Designing an antibody fragment against a DUF2294 family protein

The target is a DUF2294 family protein from an Actinomycetes bacterium, or possibly one domain of it. The binding site is mostly helical, with a short stretch of loop, and mixes charged and hydrophobic side chains.

The target sequence is: MPTTNQGARRADELRAISDAISRITRDGTGRGPVHARAIRDDDAVVVLLSGGLTKGEQSLVDDGRPDAVLALRREFQDLLRPEYVAAVEEITGRRVVTFMSTNTTMPDHAAEIFLLGDALEPAPDAG

The starting antibody Fv is: VH: EVQLVESGGGLVRPGRSLRLSCTVSGFTFSSYNMSWVRQAPGKGLEWISFIRIGRFFGTKEYAASVKGRFTISRDDSKNIAYLQMNSLKTEDTAVYYCTRNGGEFIGGRYISGMLVWGQGTTVTVSS VL: DIQMTQSPSSLSASVGDRVTITCRTSQDILYELAWYQQKPGKAPKLLIFDADTLHTGVPSRFSGSGSGTVFTLTISSLQPEDFAAYYCQQEFDMPYTFGQGTRLEIK

Predicted structure:
């Protein structure tokens, strides 16, 4: 619960992160998560997502094929990595040193994890 | 300057086919998803189709009203998006717009919407 | 599909008036709503994204608010150039859907 200007600024940042990750996911897979929430502790950003499996993926899970869905999701998350990393770097102003991603299917959850490094140099001032 | 220019509209009889083109310039086309949106005379906007970039396997989405009859495609080497419209019906009469989707940060926020629109091309389906 | 319902469907107002347009959604779409303005014979133009954030170059008399299932677009002091159609659009889930539109006439 933010109670200061610093707390309000952090809350806006976390919302911007979770919104960006949700939108990038939707652009790539066609299905955005039902919920997304970002958490930050010093140098770690964690985005927790739920409800992101497509109807086809959910059908495969229901049919006893969750490993196929997990493999596909790993491929998509690797493909989305450049956009995810760029979004977190843009919003936080810090380099992403490590990106990790994992899913479960029952329940349908994902975690996108970003370990932050040094501050990025500001973009050149155009004038 | 970023530009989208639709072409290929015209008058056709029901049951016939027509192919629309959207020629783009001023940006790296292969980096952006694309949509088609239509507007029947005196009516509102209807999003009808979407195609992803090659990194997302060029996957496609369709509104139910056109699924099975319309095909979106793109040729990144020519900077052209296409909409192939088969089995045209009188209710397909509309102005058709192509749009560039998403992929930008504005004010610290990631935008996934339709920021850039063409001027539209008119398709009239009548006996 | 997520249904989008705008109210009113049309309205007339005078220059200087405050105008409010409402968009209701058939399910919770968080903050993922955009507002578009369309003048006769022109392509739509993005006004507001993320429910409350003005797109670059949009006059500050435009504002958006809301979350979940109810959203509003407000024009605080109507100008002659604001007569147009206005559309809300959800960006939460495909197929992206638009409201039916609100026609604003200036009198």
């Amino acid at each position: 619960m933010p109670t200061t200007n610093q707390g309000a600024r952090r809350a806006d940042e976390l919302r911007a992160i979770s919104d960006a990750i949700s939108r990038i996911t939707r652009d790539g897979t066609g299905r955005g998560p039902v919920h997304a929430r970002a958490i930050r502790d010093d140098d770690a950003v964690v985005v927790l997502l739920s409800g992101g499996l497509t109807k086809g993926e959910q059908s495969l899970v229901d049919d006893g094929r969750p490993d196929a869905v997990l493999a596909l999701r790993r491929e998509f998350q690797d493909l989305l990595r450049p956009e995810y990393v760029a979004a977190v770097e843009e919003i936080t102003g810090r380099r992403v040193v490590t990106f990790m991603s994992t899913n479960t299917t029952m329940p349908d959850h994902a975690a996108e994890i970003f370990l932050l490094g040094d501050a990025l140099e500001p973009a050149p001032d155009a004038g | 300057e970023v530009q989208l220019v639709e072409s290929g509209g015209g008058l056709v009889r029901p049951g016939r086919s027509l192919r629309l083109s959207c020629t783009v310039s001023g940006f790296t086309f292969s980096s952006y998803n694309m949509s088609w949106v239509r507007q029947a005379p005196g009516k509102g906007l209807e999003w009808i189709s979407f195609i992803r970039i090659g990194r997302f396997f060029g996957t496609k989405e369709y509104a139910a009203s056109v699924k099975g009859r319309f095909t979106i495609s793109r040729d990144d080497s020519k900077n052209i998006a296409y909409l192939q419209m088969n089995s045209l019906k009188t209710e397909d009469t509309a102005v058709y717009y192509c749009t560039r989707n998403g992929g930008e940060f504005i004010g610290g926020r990631y935008i996934s919407g339709m920021l850039v629109w063409g001027q539209g091309t008119t398709v009239t389906v009548s006996s | 599909d997520i249904q989008m319902t705008q109210s009113p469907s049309s309205l007339s107002a005078s220059v200087g008036d405050r105008v409010t347009i409402t968009c209701r959604t058939s399910q919770d779409i968080l903050y993922e709503l955009a507002w578009y303005q369309q003048k006769p014979g022109k392509a739509p133009k993005l006004l507001i994204f993320d429910a409350d954030t003005l797109h670059t170059g949009v006059p500050s008399r435009f504002s958006g608010s809301g979350s979940g299932t109810v959203f509003t677009l407000t024009i605080s002091s109507l100008q002659p150039e604001d007569f147009a159609a206005y559309y809300c659009q959800q960006e939460f889930d495909m197929p992206y859907t638009f409201g039916q539109g609100t026609r604003l006439e200036i009198k």

Residues are numbered sequentially along each chain. All structures and effects on binding are computed, not measured. Each variant is made from, and compared with, the best design so far, called the incumbent.

Light Y96F, in CDR-L3, lowers predicted binding. Tyr96 rests against the target's Arg26, and the change removes only its hydroxyl. The variant cannot be placed reliably on the target, so the contacts offer no explanation.

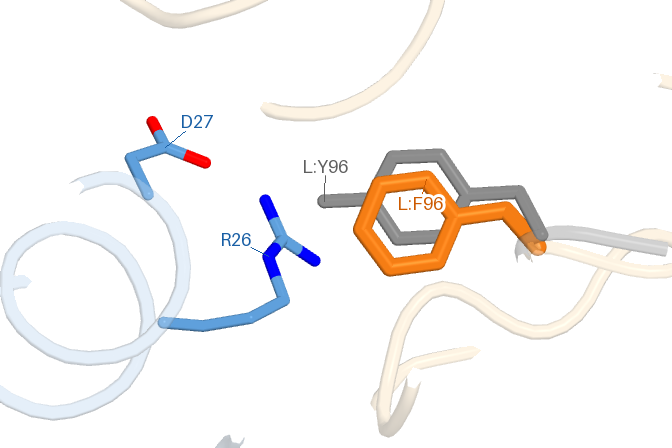
Light Y96F near target Arg26 and Asp27, with the old side chain gray, the new one orange and target residues blue. These views use one predicted model apiece and draw its polar contacts as dashes; only those that persist from model to model count as bonds in the text.

In this model, heavy R52L with light D50Y appears to leave the binder worse at binding. Heavy Arg52, in CDR-H2, hydrogen-bonds to the backbone of target Asp27 and Gly28, while light Asp50, in CDR-L2, forms a salt bridge with target Arg23. Neither replacement can reproduce those interactions, a plausible cause, although the new binding geometry is uncertain.

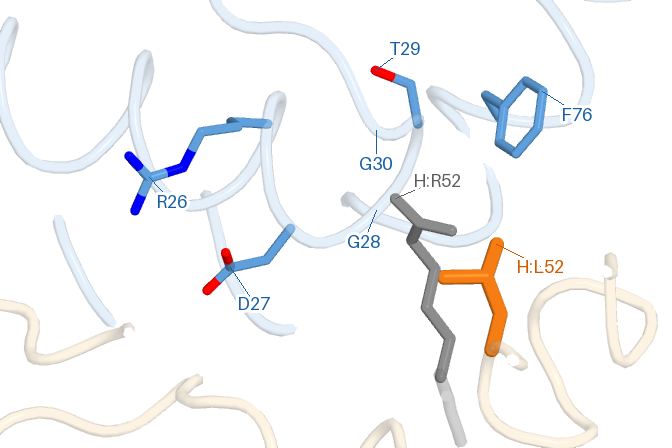
Heavy R52L near target Arg26, Asp27 and Gly28.

Heavy F56Y with light F92Y is expected to weaken the complex. Phe56, in CDR-H2, lies against target Gly28 and Leu80, where a hydroxyl may be costly to bury. Phe92, in CDR-L3, bonds to target Arg26 through its backbone, which tyrosine could also do. No dependable pose emerges to show which change matters.

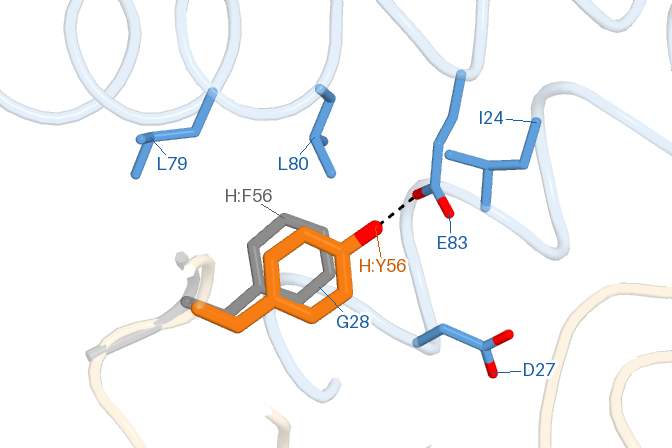
Heavy F56Y near target Gly28, Leu79 and Leu80.

The model says that heavy F56Y with light M94F weakens the interface. Met94, in CDR-L3, only grazes target Gly30, and the larger ring's position is unresolved, as is the whole pose. The recurrence of F56Y casts suspicion on it without isolating it.

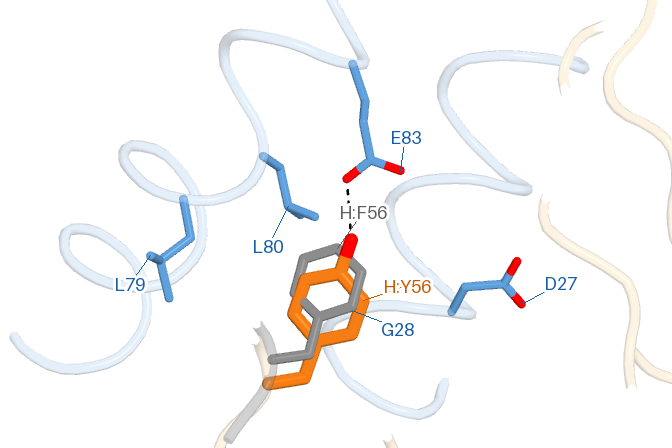
Heavy F56Y near target Gly28, Leu80 and Glu83.

For heavy R52T with heavy F56H, predicted binding is down. Threonine is probably too short to reach the target backbone as Arg52 does, and histidine offers target Leu80 a more polar partner than Phe56. Without a trustworthy pose, both explanations remain inferences.

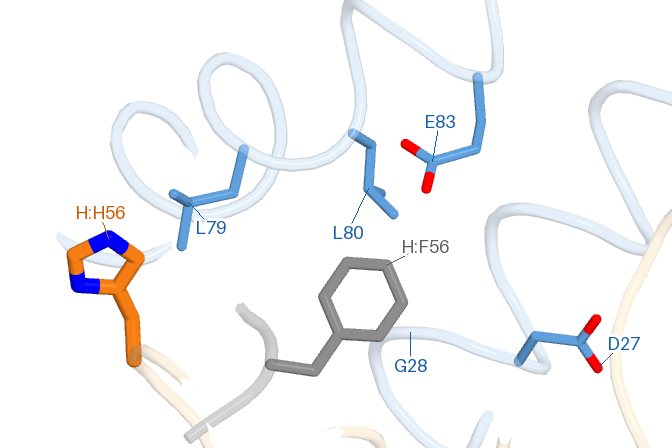
Heavy F56H, laid onto the earlier design's pose, near target Gly28 and Leu80.

Heavy F56R with light D50W lowers computed binding. The pair puts a charge where a ring meets target Leu80, and a bulky ring where a carboxylate meets target Arg23. Both seem poor matches, but the placement is again unreliable. The starting design remains the incumbent.

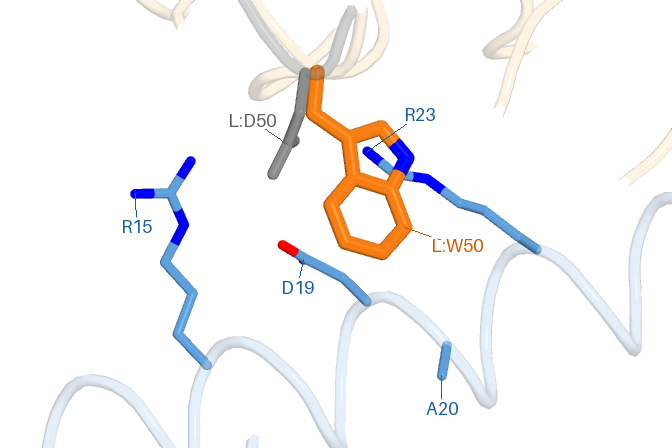
Light D50W, laid onto the earlier design's pose, near target Asp19 and Arg23.

Heavy G108L with light L30R appears to improve binding in the model. In CDR-H3, Gly108 scarcely reaches target Ala16 and Ile91, whereas leucine settles against Ile91. In CDR-L1, Leu30 merely brushes target Val34, whereas arginine forms a salt bridge with target Asp19. Either the hydrophobic contact or the charge pair could account for the gain, and both changes enter the incumbent.

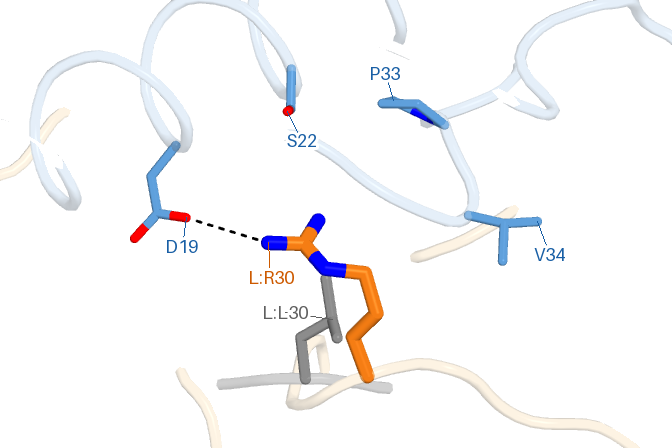
Light L30R near target Asp19, Ser22 and Val34.

Heavy G107K, in CDR-H3, is expected to strengthen the complex greatly. Neither glycine nor lysine touches the target consistently, so direct contacts do not explain the result. Elsewhere, heavy Arg52 now lies against target Asp27, and heavy Ser112 gains a hydrogen bond to it. Replacing a flexible glycine may steady the loop in a useful shape. The change is carried forward.

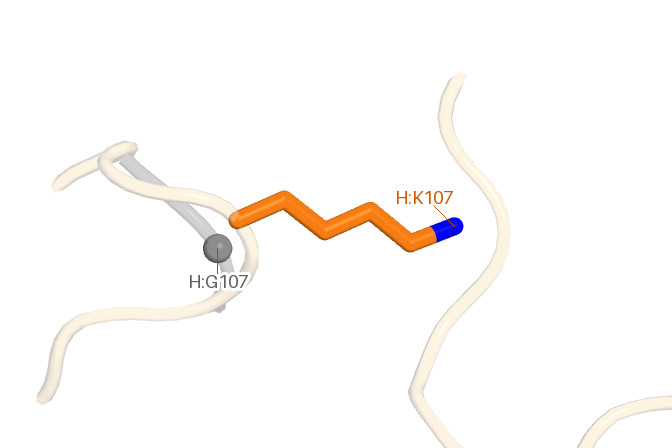
Heavy G107K, with no target residue close enough to be drawn.

According to the model, heavy S112R with light Y96E weakens the interface severely. Ser112, in CDR-H3, hydrogen-bonds to target Arg26 and Asp27; arginine gives up those bonds and brings its positive charge near Arg26. Light Glu96 trades tyrosine's packing and hydrogen bond with Arg26 for a salt bridge, but sits close to the like-charged Asp27. Light Glu32 also loses its bridge to Arg26. Because the target's opposite charges are adjacent, a charge that suits one probably risks repelling the other.

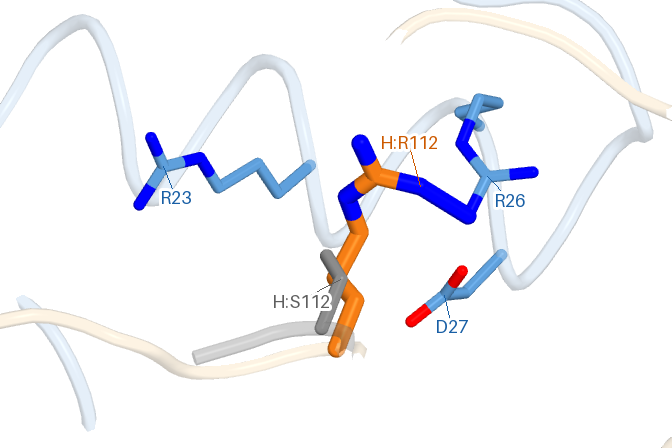
Heavy S112R near target Arg23, Arg26 and Asp27.

With light T53V and light Y96F, predicted binding is up, and both changes are kept. Position 53, in CDR-L2, has no persistent target contact with either side chain. Phe96 loses the hydrogen bond to target Arg26 but still lies against it, so the contacts do not explain the gain. Since Y96F alone fares worse in the starting design, its effect may depend on the surrounding changes, or T53V may outweigh it.

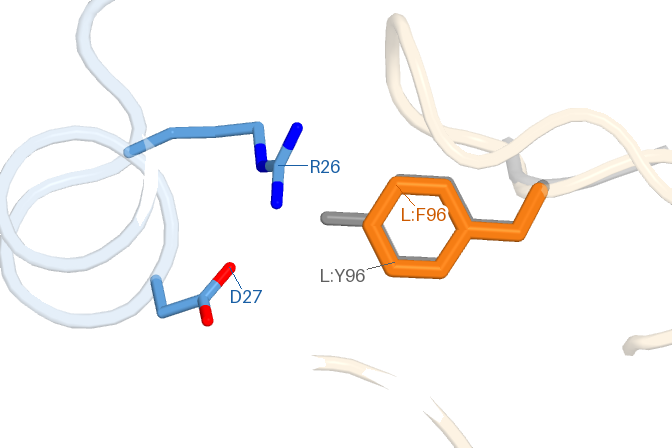
Light Y96F near target Arg26 and Asp27.

Light D93A, in CDR-L3, keeps predicted binding about steady. Aspartate leans on target Pro33, which alanine only just reaches, suggesting that this contact contributes little. The incumbent retains Asp93.

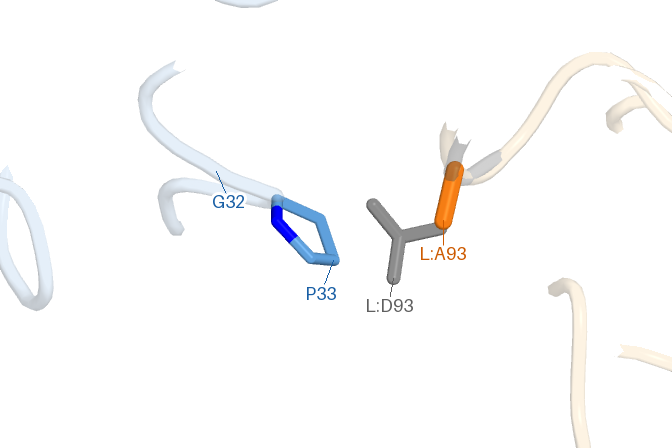
Light D93A near target Gly32 and Pro33.

Heavy R109T with light E91Y appears to leave the modelled binder worse off. Threonine, in CDR-H3, removes a like-charge approach to target Arg15 and only skims target Arg23. Tyr91, in CDR-L3, preserves glutamate's backbone hydrogen bond to target Arg26. Heavy Arg52, however, loses its bond to the Arg26 backbone. That loss, or the removal of an acid near the target's arginines, may outweigh the packing gained elsewhere.

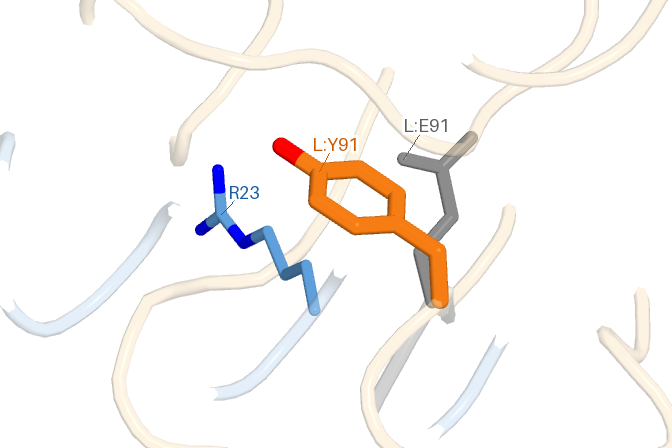
Light E91Y near target Arg23.

Light D50E with light F96K is expected to weaken the complex sharply. Glu50 keeps the salt bridge to target Arg23 and adds packing there, while remaining near target Asp19. Lys96 exchanges the ring's contact with target Arg26 for a salt bridge to Asp27, and heavy Ser112 loses its hydrogen bond to Arg26. Charges of both signs at light 96 have now accompanied large losses, which suggests a preference for a neutral ring, although neither is tested alone.

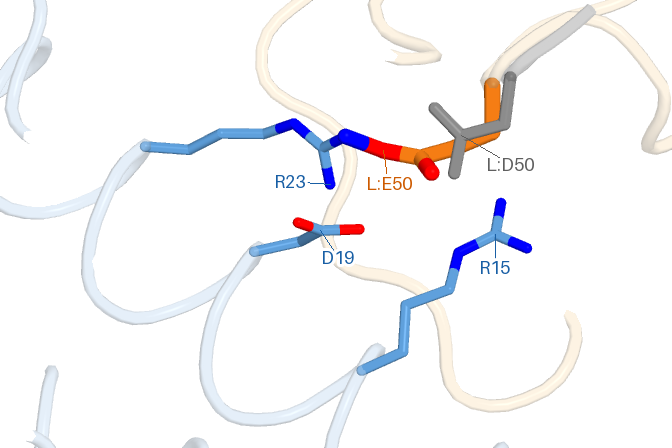
Light D50E near target Arg15, Asp19 and Arg23.

The model says that heavy F105M with heavy Y110R, both in CDR-H3, greatly weakens the interface. Methionine keeps phenylalanine's contacts with target Glu90 and Ile91 but misses Ala87. Arg110 still meets target Ala20 and Ile24, keeps the backbone bond to Arg23 and gains a salt bridge with Glu83. Yet tyrosine's packing against Arg23 disappears, and heavy Arg52 loses contacts along target residues 26 to 28. The new charge pair seemingly cannot replace the fit of the rings.

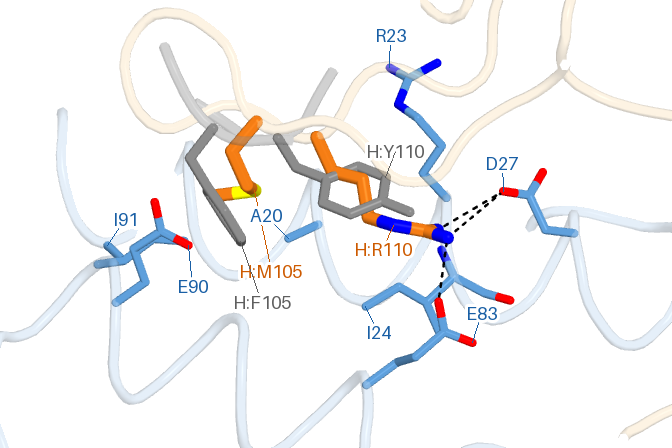
Heavy Y110R and F105M near target Ala20, Arg23, Ile24, Glu83, Glu90 and Ile91.

For light Y31N with light D50N, predicted binding is far down. Tyr31, in CDR-L1, covers target Arg15 and Asp19 and hydrogen-bonds to the latter; asparagine bonds to Asp19 and Arg23 but loses the packing. Asn50 relieves the like-charge approach to Asp19, yet reduces the Arg23 salt bridge to a hydrogen bond. Heavy Arg52 and Ser112 also lose bonds to the target. Small amides appear to be poor substitutes for the ring and charge together.

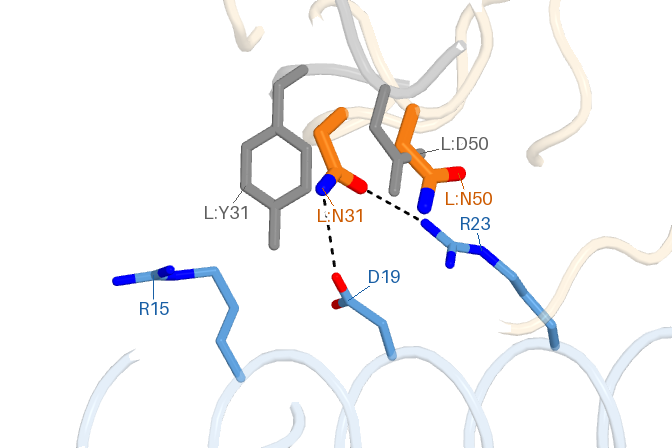
Light Y31N and D50N near target Arg15, Asp19 and Arg23.

The best design overall carries heavy G107K and G108L with light L30R, T53V and Y96F. It is predicted to bind far better than the starting design, and its interface is modelled with confidence.

Its sequence is: VH: EVQLVESGGGLVRPGRSLRLSCTVSGFTFSSYNMSWVRQAPGKGLEWISFIRIGRFFGTKEYAASVKGRFTISRDDSKNIAYLQMNSLKTEDTAVYYCTRNGGEFIKLRYISGMLVWGQGTTVTVSS VL: DIQMTQSPSSLSASVGDRVTITCRTSQDIRYELAWYQQKPGKAPKLLIFDADVLHTGVPSRFSGSGSGTVFTLTISSLQPEDFAAYYCQQEFDMPFTFGQGTRLEIK

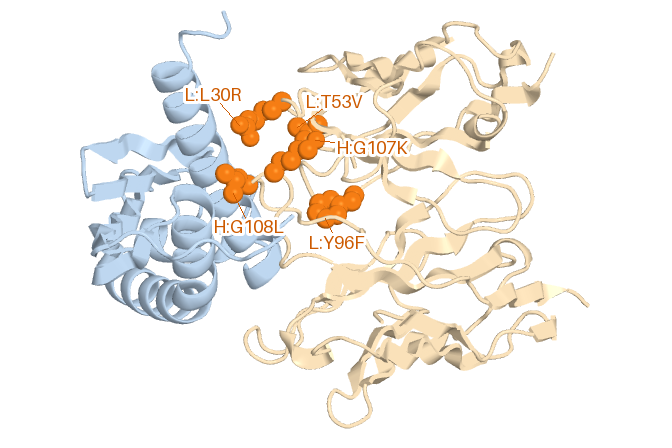
The final complex, with the target pale blue, the binder pale orange and side chains that differ from the start as orange spheres.

The predictions favor a binder that meets the target's charged helix with well-placed polar groups and rings. Light Arg30 and Tyr31 engage target Asp19, and the acids light Glu32 and Asp50 pair with target Arg23. Around target Arg26 and Asp27, the favored arrangement has the small hydroxyl of heavy Ser112, an aromatic ring at light 96, backbone bonds from light 91 and 92, and the long reach of heavy Arg52 to the target backbone.

On the hydrophobic surface, the favored design sets heavy Phe56 and Phe57 against the patch at target Leu79 and Leu80, with heavy Arg55 bridging to nearby Glu83. Heavy Tyr110 covers target Ala20 and Ile24, and heavy Phe105 lies against Ala87 and Ile91, with leucine at heavy 108 also favored. Heavy 107 does much better as lysine than as glycine, despite lacking steady contact.

The predictions discourage new charges at heavy 112 or light 96, more polar residues at heavy 56, loss of the acid at light 50, and trading well-seated rings for extra polar bonds. Most of these cautions come from paired changes, so they apply more firmly to the combinations than to any single position.